Fitting a nanobody to a minimal CRISPR polymerase domain

The site in question mixes charged, polar and oily groups across helices, strands and loops. That poses a chemical problem for any binder. Covering oily side chains is favorable, but covering a polar group strips away its water, a cost best repaid with a well-placed hydrogen bond or an opposite charge. A few binder loops must meet both demands at once.

The target is a minimal CRISPR polymerase domain-containing protein from an unclassified Flavobacterium, possibly one domain of a larger chain, and the binder is a nanobody (VHH) of 115 residues. All structures and binding effects described here come from computer prediction, and none from laboratory measurement.

Target sequence: MHNIYIRIDCDNVGDKIEFALYNDDPETAQKISDSIKINIKWLIDNMNQISKGKVLLIGSDDILFETNEEFFNIQKLENLRQEFFMKTNITLSIGVGISIIDALTNLNIAKISGKNRIILNRHSL

Starting nanobody: EVQLVESGGGLVQTGDSLRLSCAASGSSSIIRSMAWFRQAPGKQRELVARVYLLGSIKYADFAKVRFTISRDTAKQTVYLQMSSLRPEDTAVYYCAVDAGGVRYWGQGTQVTVSS

Residues are numbered sequentially along each chain, not by an antibody scheme. Each mutant carries one replacement in a binding loop (CDR1, CDR2 or CDR3) and is compared with the template, the best design so far. The first template is the starting nanobody, which the model cannot place on the target with confidence.

Mutant 1. The binder's Arg32, in CDR1, becomes His. With the template's position uncertain, the arginine has no contacts we can trust. Arg32 to His is predicted to leave binding about as it is. The mutant is no easier to place, so trading a long cation for a compact ring settles nothing, and the template stays.

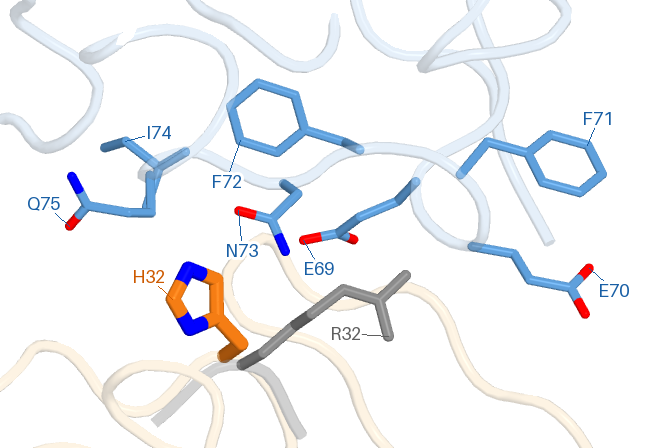
Arg32 to His, with the old side chain in gray, the new one in orange and target residues Glu69 through Gln75 in blue. Here and below, any dashes link polar atoms that lie close in one sampled model; a bond that most other predictions lack is treated as absent in the text.

Mutant 2. In CDR2, the binder's Ser56, likewise without known partners, becomes Asp. Our model suggests that Ser56 to Asp hinders recognition of the target. The replacement puts a negative charge where a small hydroxyl was, but neither design docks reliably, so no contact explains the decline. The serine is kept.

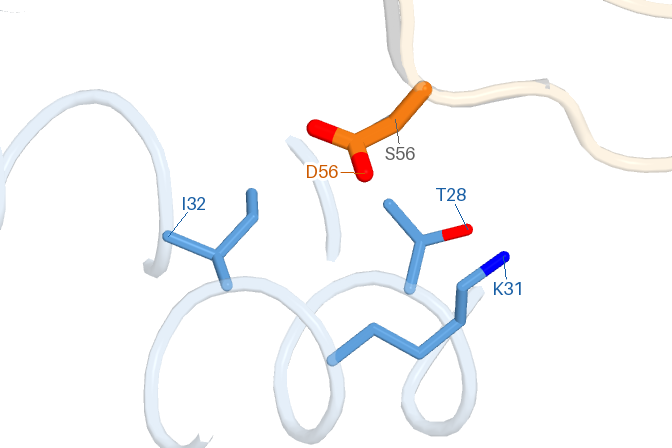
Ser56 to Asp, with the old binder laid onto the new pose, near target Thr28, Lys31 and Ile32.

Mutant 3. The binder's Tyr52, a CDR2 aromatic with no dependable contacts in this template, becomes Asn. Set against the template for predicted binding, Tyr52 to Asn comes off worse. A broad ring has given way to a short amide, though without a trustworthy complex we cannot say what the ring was doing. The template is unchanged.

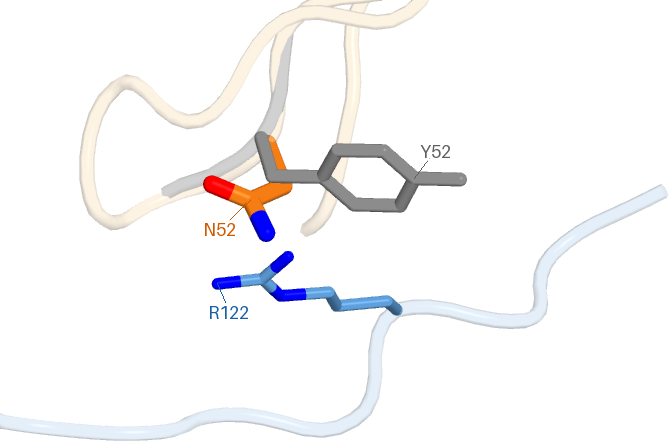
Tyr52 to Asn, with the old binder laid onto the new pose, near target Arg122.

Mutant 4. Next door in CDR2, the binder's Leu53 becomes its isomer Ile, and again the old residue has no assignable partners. Leu53 to Ile makes little difference to computed binding. Moving the branch point preserves size and oiliness, and the docking remains unresolved. The leucine stays.

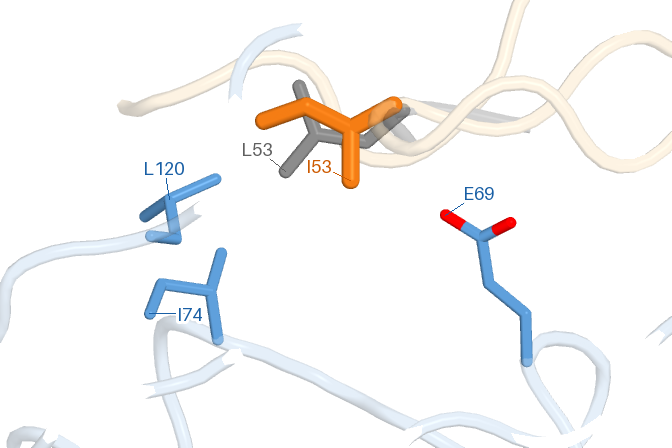
Leu53 to Ile, shown with target Glu69, Ile74 and Leu120.

Mutant 5. The binder's Arg32, still without defined contacts in CDR1, now becomes Asn. The model suggests that Arg32 to Asn greatly enhances recognition of the target. A credible complex appears, in which Asn32 hydrogen-bonds to the backbone of target Phe72 and Ile74. A short, neutral amide can both donate and accept hydrogen bonds, and it probably meets this stretch of main chain at a distance and angle that neither arginine nor histidine manages. This mutant becomes the template.

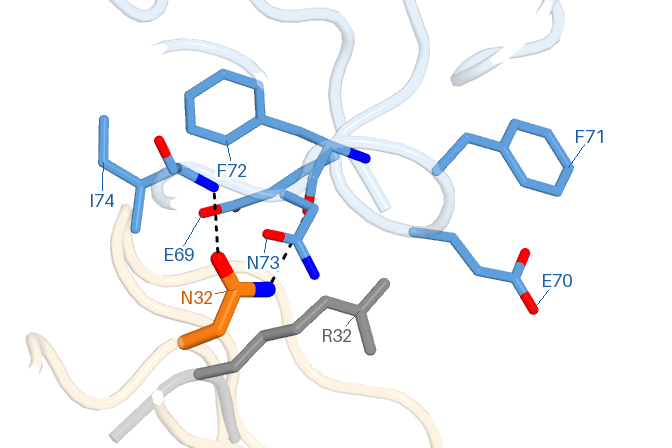
Arg32 to Asn, shown with target residues Glu69 through Ile74.

Mutant 6. The binder's Gly55, a CDR2 residue that only grazes target His2 and Glu69, becomes Ile. Comparing Gly55 to Ile with the template, the predicted advantage lies with the template, by a wide margin. The mutant no longer has a well-defined place on the target. Isoleucine branches right beside the backbone, which may distort or crowd this part of the loop. The glycine is retained.

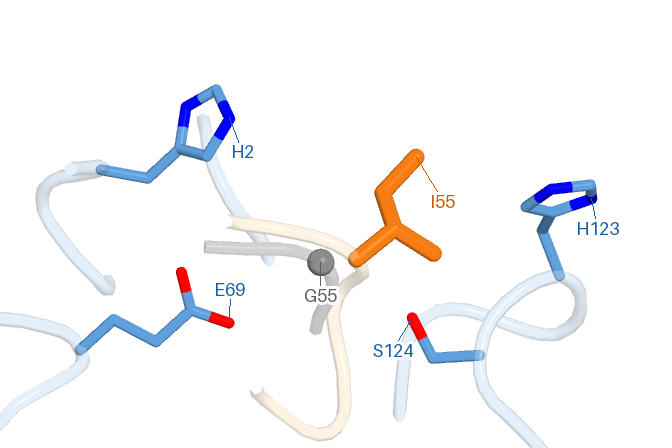
Gly55 to Ile, shown with target His2, Glu69, His123 and Ser124.

Mutant 7. The binder's Tyr52, which now lies against target Met1, Glu69 and Glu70, becomes His. Tyr52 to His is expected to weaken binding severely. Histidine still rests on Glu69 but no longer reaches Met1 or Glu70. The likely lesson is that a ring alone is insufficient, and that tyrosine's greater length and surface are needed to span this patch. Tyr52 stays.

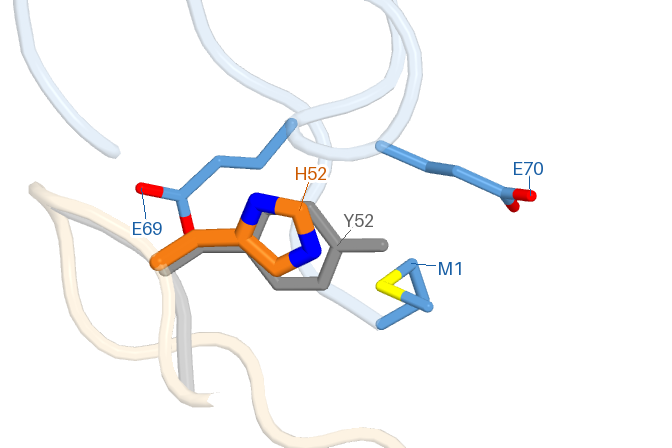
Tyr52 to His, shown with target Met1, Glu69 and Glu70.

Mutant 8. The binder's Ser56 becomes Glu. In the template, this serine nestles against target Met1 and Glu69. Its hydroxyl hydrogen-bonds to His2, at both backbone and side chain, and to Glu69, which its own backbone also engages. In our model, Ser56 to Glu badly hinders recognition, and the complex can no longer be placed reliably. Glutamate is longer and cannot donate a side-chain hydrogen bond, so it probably breaks this network while pressing a negative charge toward Glu69. The template stands.

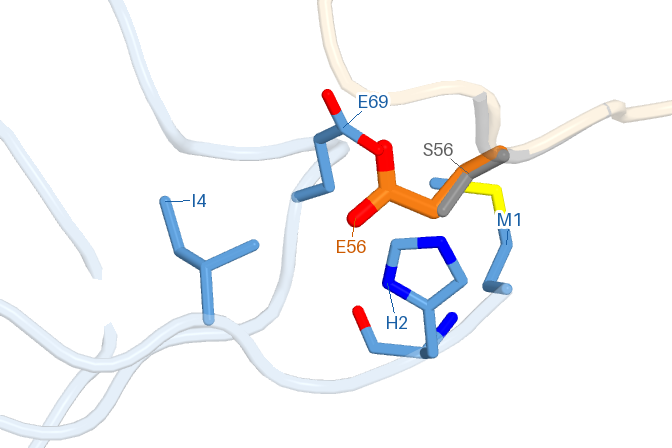
Ser56 to Glu, with the mutant laid onto the earlier design's pose, beside target Met1, His2, Ile4 and Glu69.

Mutant 9. The binder's Leu54, in CDR2, becomes Phe. The leucine side chain sits against target Ile4, Glu69, Leu120 and Asn121, while its backbone hydrogen-bonds to His2 and Glu69. Leu54 to Phe has the advantage over the template in predicted binding. Phenylalanine keeps all those contacts and extends to Phe72, Val96 and Ile98, so the ring appears to fill a hydrophobic pocket that leucine only partly occupied. Elsewhere, the binder's Asn32 now leans on target Ile74, and its Leu53 on target Leu125. This mutant is the new template.

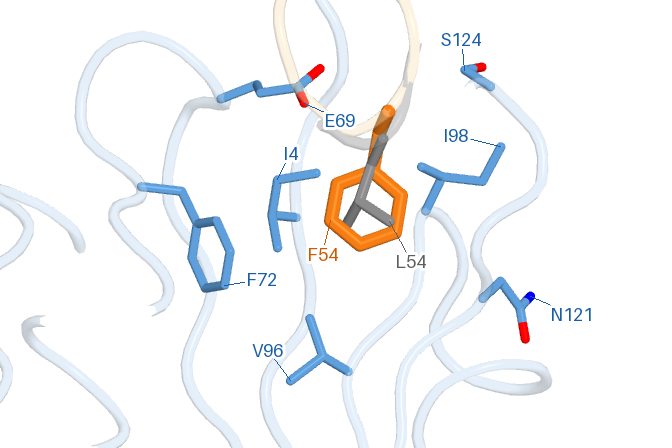
Leu54 to Phe, shown with target Ile4, Glu69, Phe72, Val96, Ile98, Asn121 and Ser124.

Mutant 10. The binder's Asn32 becomes Val. The asparagine hydrogen-bonds to the backbone of target Phe72 and Ile74 and rests against Asn73 and Ile74. Asn32 to Val sharply weakens modelled binding. Valine merely brushes Ile74, and the binder's Ile30 loses its own contact with that residue. Since valine is similar in size but has no polar group, the benefit of asparagine probably depends on its hydrogen bonds as well as its compactness. Asn32 remains.

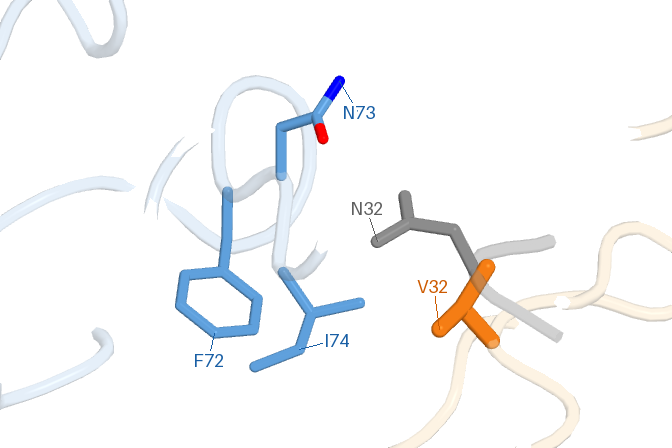
Asn32 to Val, shown with target Phe72, Asn73 and Ile74.

Mutant 11. The binder's Gly55, in glancing contact with target His2 and Glu69, becomes Arg. The model suggests that Gly55 to Arg has little effect on recognition. Arginine lies against target Leu125, while the binder's Leu53 loses its contact there, and the exchange may simply cancel out. A large residue can therefore be accommodated, which suggests that isoleucine's problem was its branched shape more than its size. With no clear gain, the template keeps glycine.

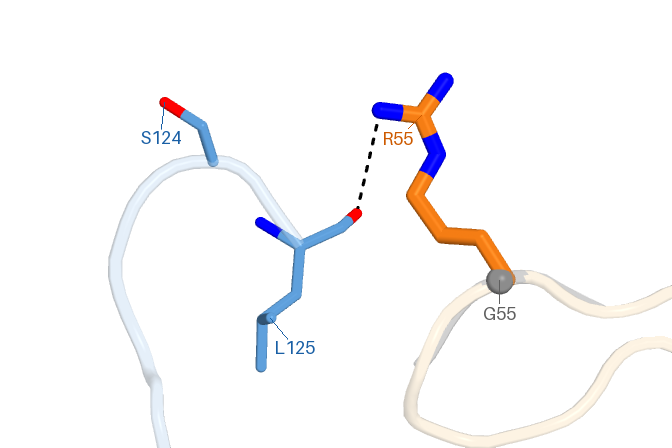
Gly55 to Arg, shown with target Ser124 and Leu125.

Mutant 12. Tyr52 to Asn is tried again, now in a binder whose tyrosine has defined contacts with target Met1, Glu69 and Glu70. The predicted comparison strongly favors the template. No convincing complex remains for the mutant. As with histidine, a smaller side chain seems unable to cover the surface that tyrosine does, and Tyr52 is carried forward.

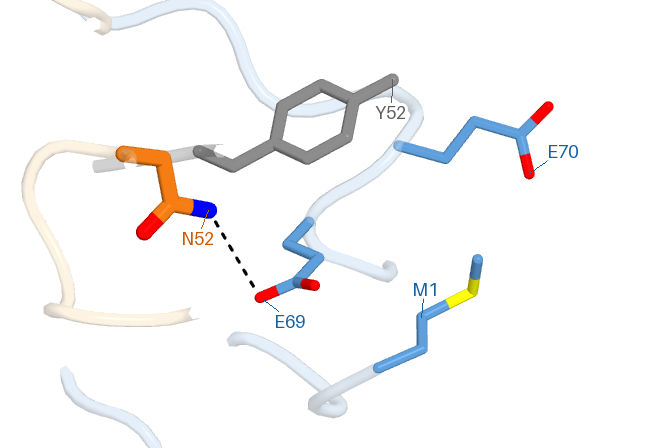
Tyr52 to Asn, shown with target Met1, Glu69 and Glu70.

Mutant 13. In CDR3, the binder's Gly101, which just skims target Gln75, becomes Glu. Gly101 to Glu is predicted to strengthen binding. The new side chain runs along Gln75 and Lys76 and hydrogen-bonds to Asn79, all in a target helix, and the backbone of the binder's Gly100 gains a hydrogen bond to target Asn73. There are costs: the binder's Asn32 gives up its bond to the Phe72 backbone and its packing on Ile74, and Leu53 leaves target Leu125. The new CDR3 contacts seem to outweigh these, perhaps helped by the positive charge of Lys76. This mutant becomes the template.

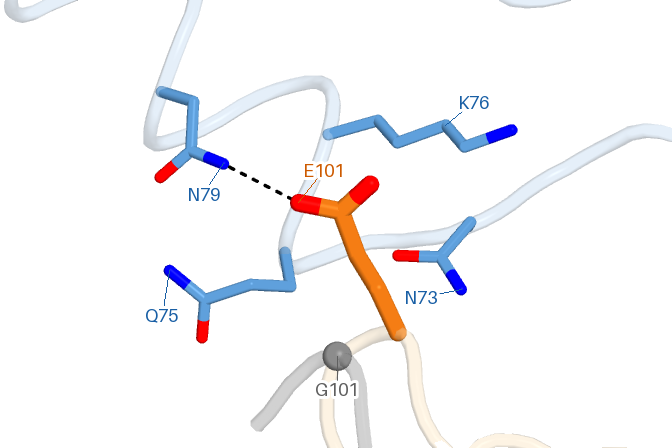
Gly101 to Glu, shown with target Asn73, Gln75, Lys76 and Asn79.

Mutant 14. The binder's Phe54 becomes Pro. The phenylalanine touches target Ile4, Glu69, Phe72, Val96, Ile98 and Leu120 through Arg122, and its backbone bonds to His2 and Glu69. Our model suggests that Phe54 to Pro seriously hinders recognition, leaving the nanobody without a reliable position. Proline is too short to fill the pocket, lacks a backbone NH and restricts the loop's shape. Any of these could be responsible, and this mutant cannot separate them. Phe54 stays.

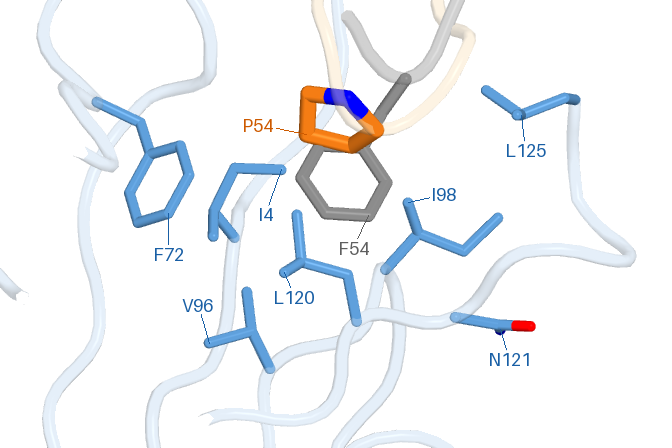
Phe54 to Pro, shown with target Ile4, Phe72, Val96, Ile98, Leu120, Asn121 and Leu125.

Mutant 15. The binder's Ser56 becomes Leu. Here the serine touches target Met1 and Glu69, bonds to the His2 backbone, and bonds to Glu69 through both hydroxyl and main chain. Between Ser56 to Leu and the template, computed binding is far better for the template. Leucine contacts His2 and Glu69 and keeps the main-chain bond, but the hydroxyl's bonds are gone. The binder's Tyr52 also parts from target Met1, and Phe54 loses its backbone bond to His2, as though the added bulk pries the loop away. The serine is kept.

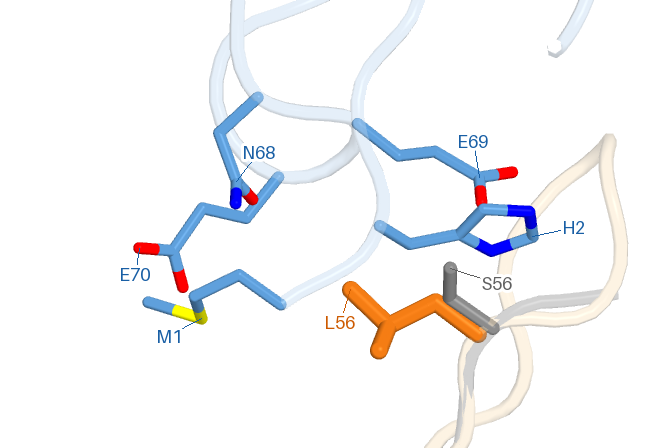
Ser56 to Leu, shown with target Met1, His2, Asn68, Glu69 and Glu70.

Mutant 16. The same binder Ser56, hydrogen-bonded between target His2 and Glu69, becomes Arg, a charge opposite to that of Glu69. Ser56 to Arg is expected to weaken binding greatly. Arginine touches His2 and Glu69 but forms no salt bridge, and even the main-chain bond to Glu69 disappears. Once more Tyr52 loses target Met1, and Phe54 its bond to His2. Acidic, oily and basic replacements have all fared worse, so the requirement is probably a small hydrogen-bond donor. The template is unchanged.

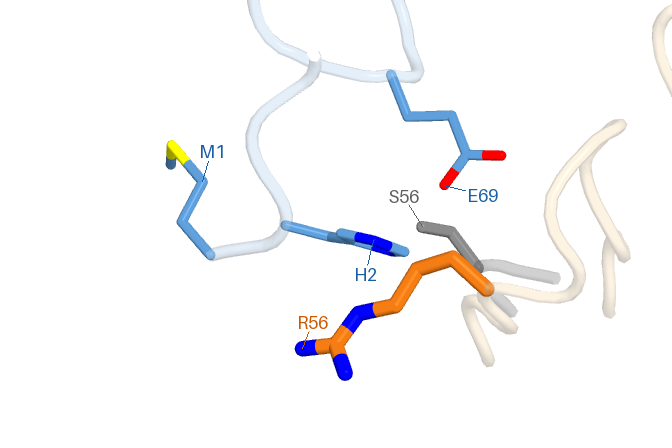
Ser56 to Arg, shown with target Met1, His2 and Glu69.

Mutant 17. The binder's Gly100, whose backbone hydrogen-bonds to target Asn73 from CDR3, becomes Asp. The model suggests that Gly100 to Asp hinders recognition. The bond to Asn73 is lost, and aspartate offers only a faint contact with Gln75 in return. Glycine may allow a close approach or a backbone shape that aspartate disfavors, so it is retained.

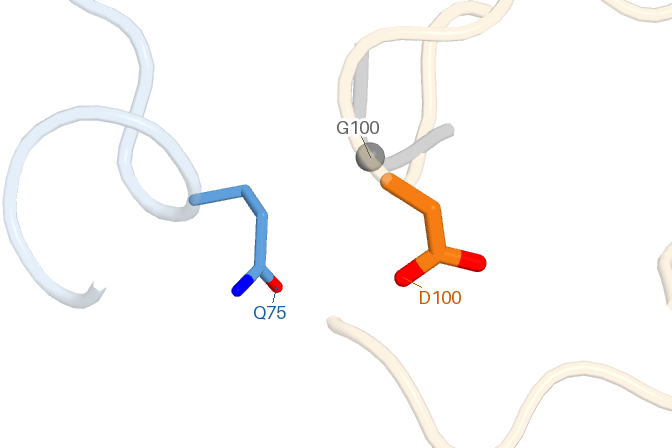
Gly100 to Asp, shown with target Gln75.

The best design overall is mutant 13, which combines Arg32 to Asn, Leu54 to Phe and Gly101 to Glu. It is predicted to bind far better than the starting nanobody, with an interface modelled at high confidence.

Final nanobody: EVQLVESGGGLVQTGDSLRLSCAASGSSSIINSMAWFRQAPGKQRELVARVYLFGSIKYADFAKVRFTISRDTAKQTVYLQMSSLRPEDTAVYYCAVDAGEVRYWGQGTQVTVSS

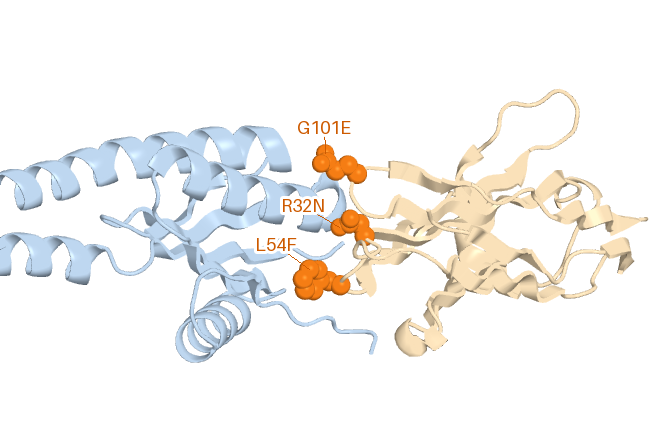
The whole final complex, with the target in pale blue, the binder in pale orange and the side chains that differ from the start as orange spheres.

What does this target want from a binder? The predictions favor an interface centered on CDR2 and gathered around target Glu69. Binder position 54 is best served by a large hydrophobic ring, reaching the pocket of target Ile4, Phe72, Val96, Ile98 and Leu120 while its backbone bonds to His2 and Glu69. Position 56 calls for serine's small hydroxyl between those same polar partners, and position 52 for tyrosine's full span across target Met1, Glu69 and Glu70. The binder's Ile30 and Leu53 rest on target Ile74, and its Lys58 forms a salt bridge with Glu70, though no mutant tests these contacts in a confident complex.

In the other loops, the predictions favor a short amide at binder position 32 to meet the target backbone at Ile74, glycine at 100 to approach Asn73, and glutamate at 101 to reach along the helix to Asn79. They disfavor bulky or charged replacements at 56, smaller residues at 52, proline at 54, aspartate at 100, and side chains branched close to the backbone, such as isoleucine at 55 or valine at 32. Added size is predicted to pay where there is a pocket to fill or a partner within reach, and to cost where it displaces close hydrogen bonds.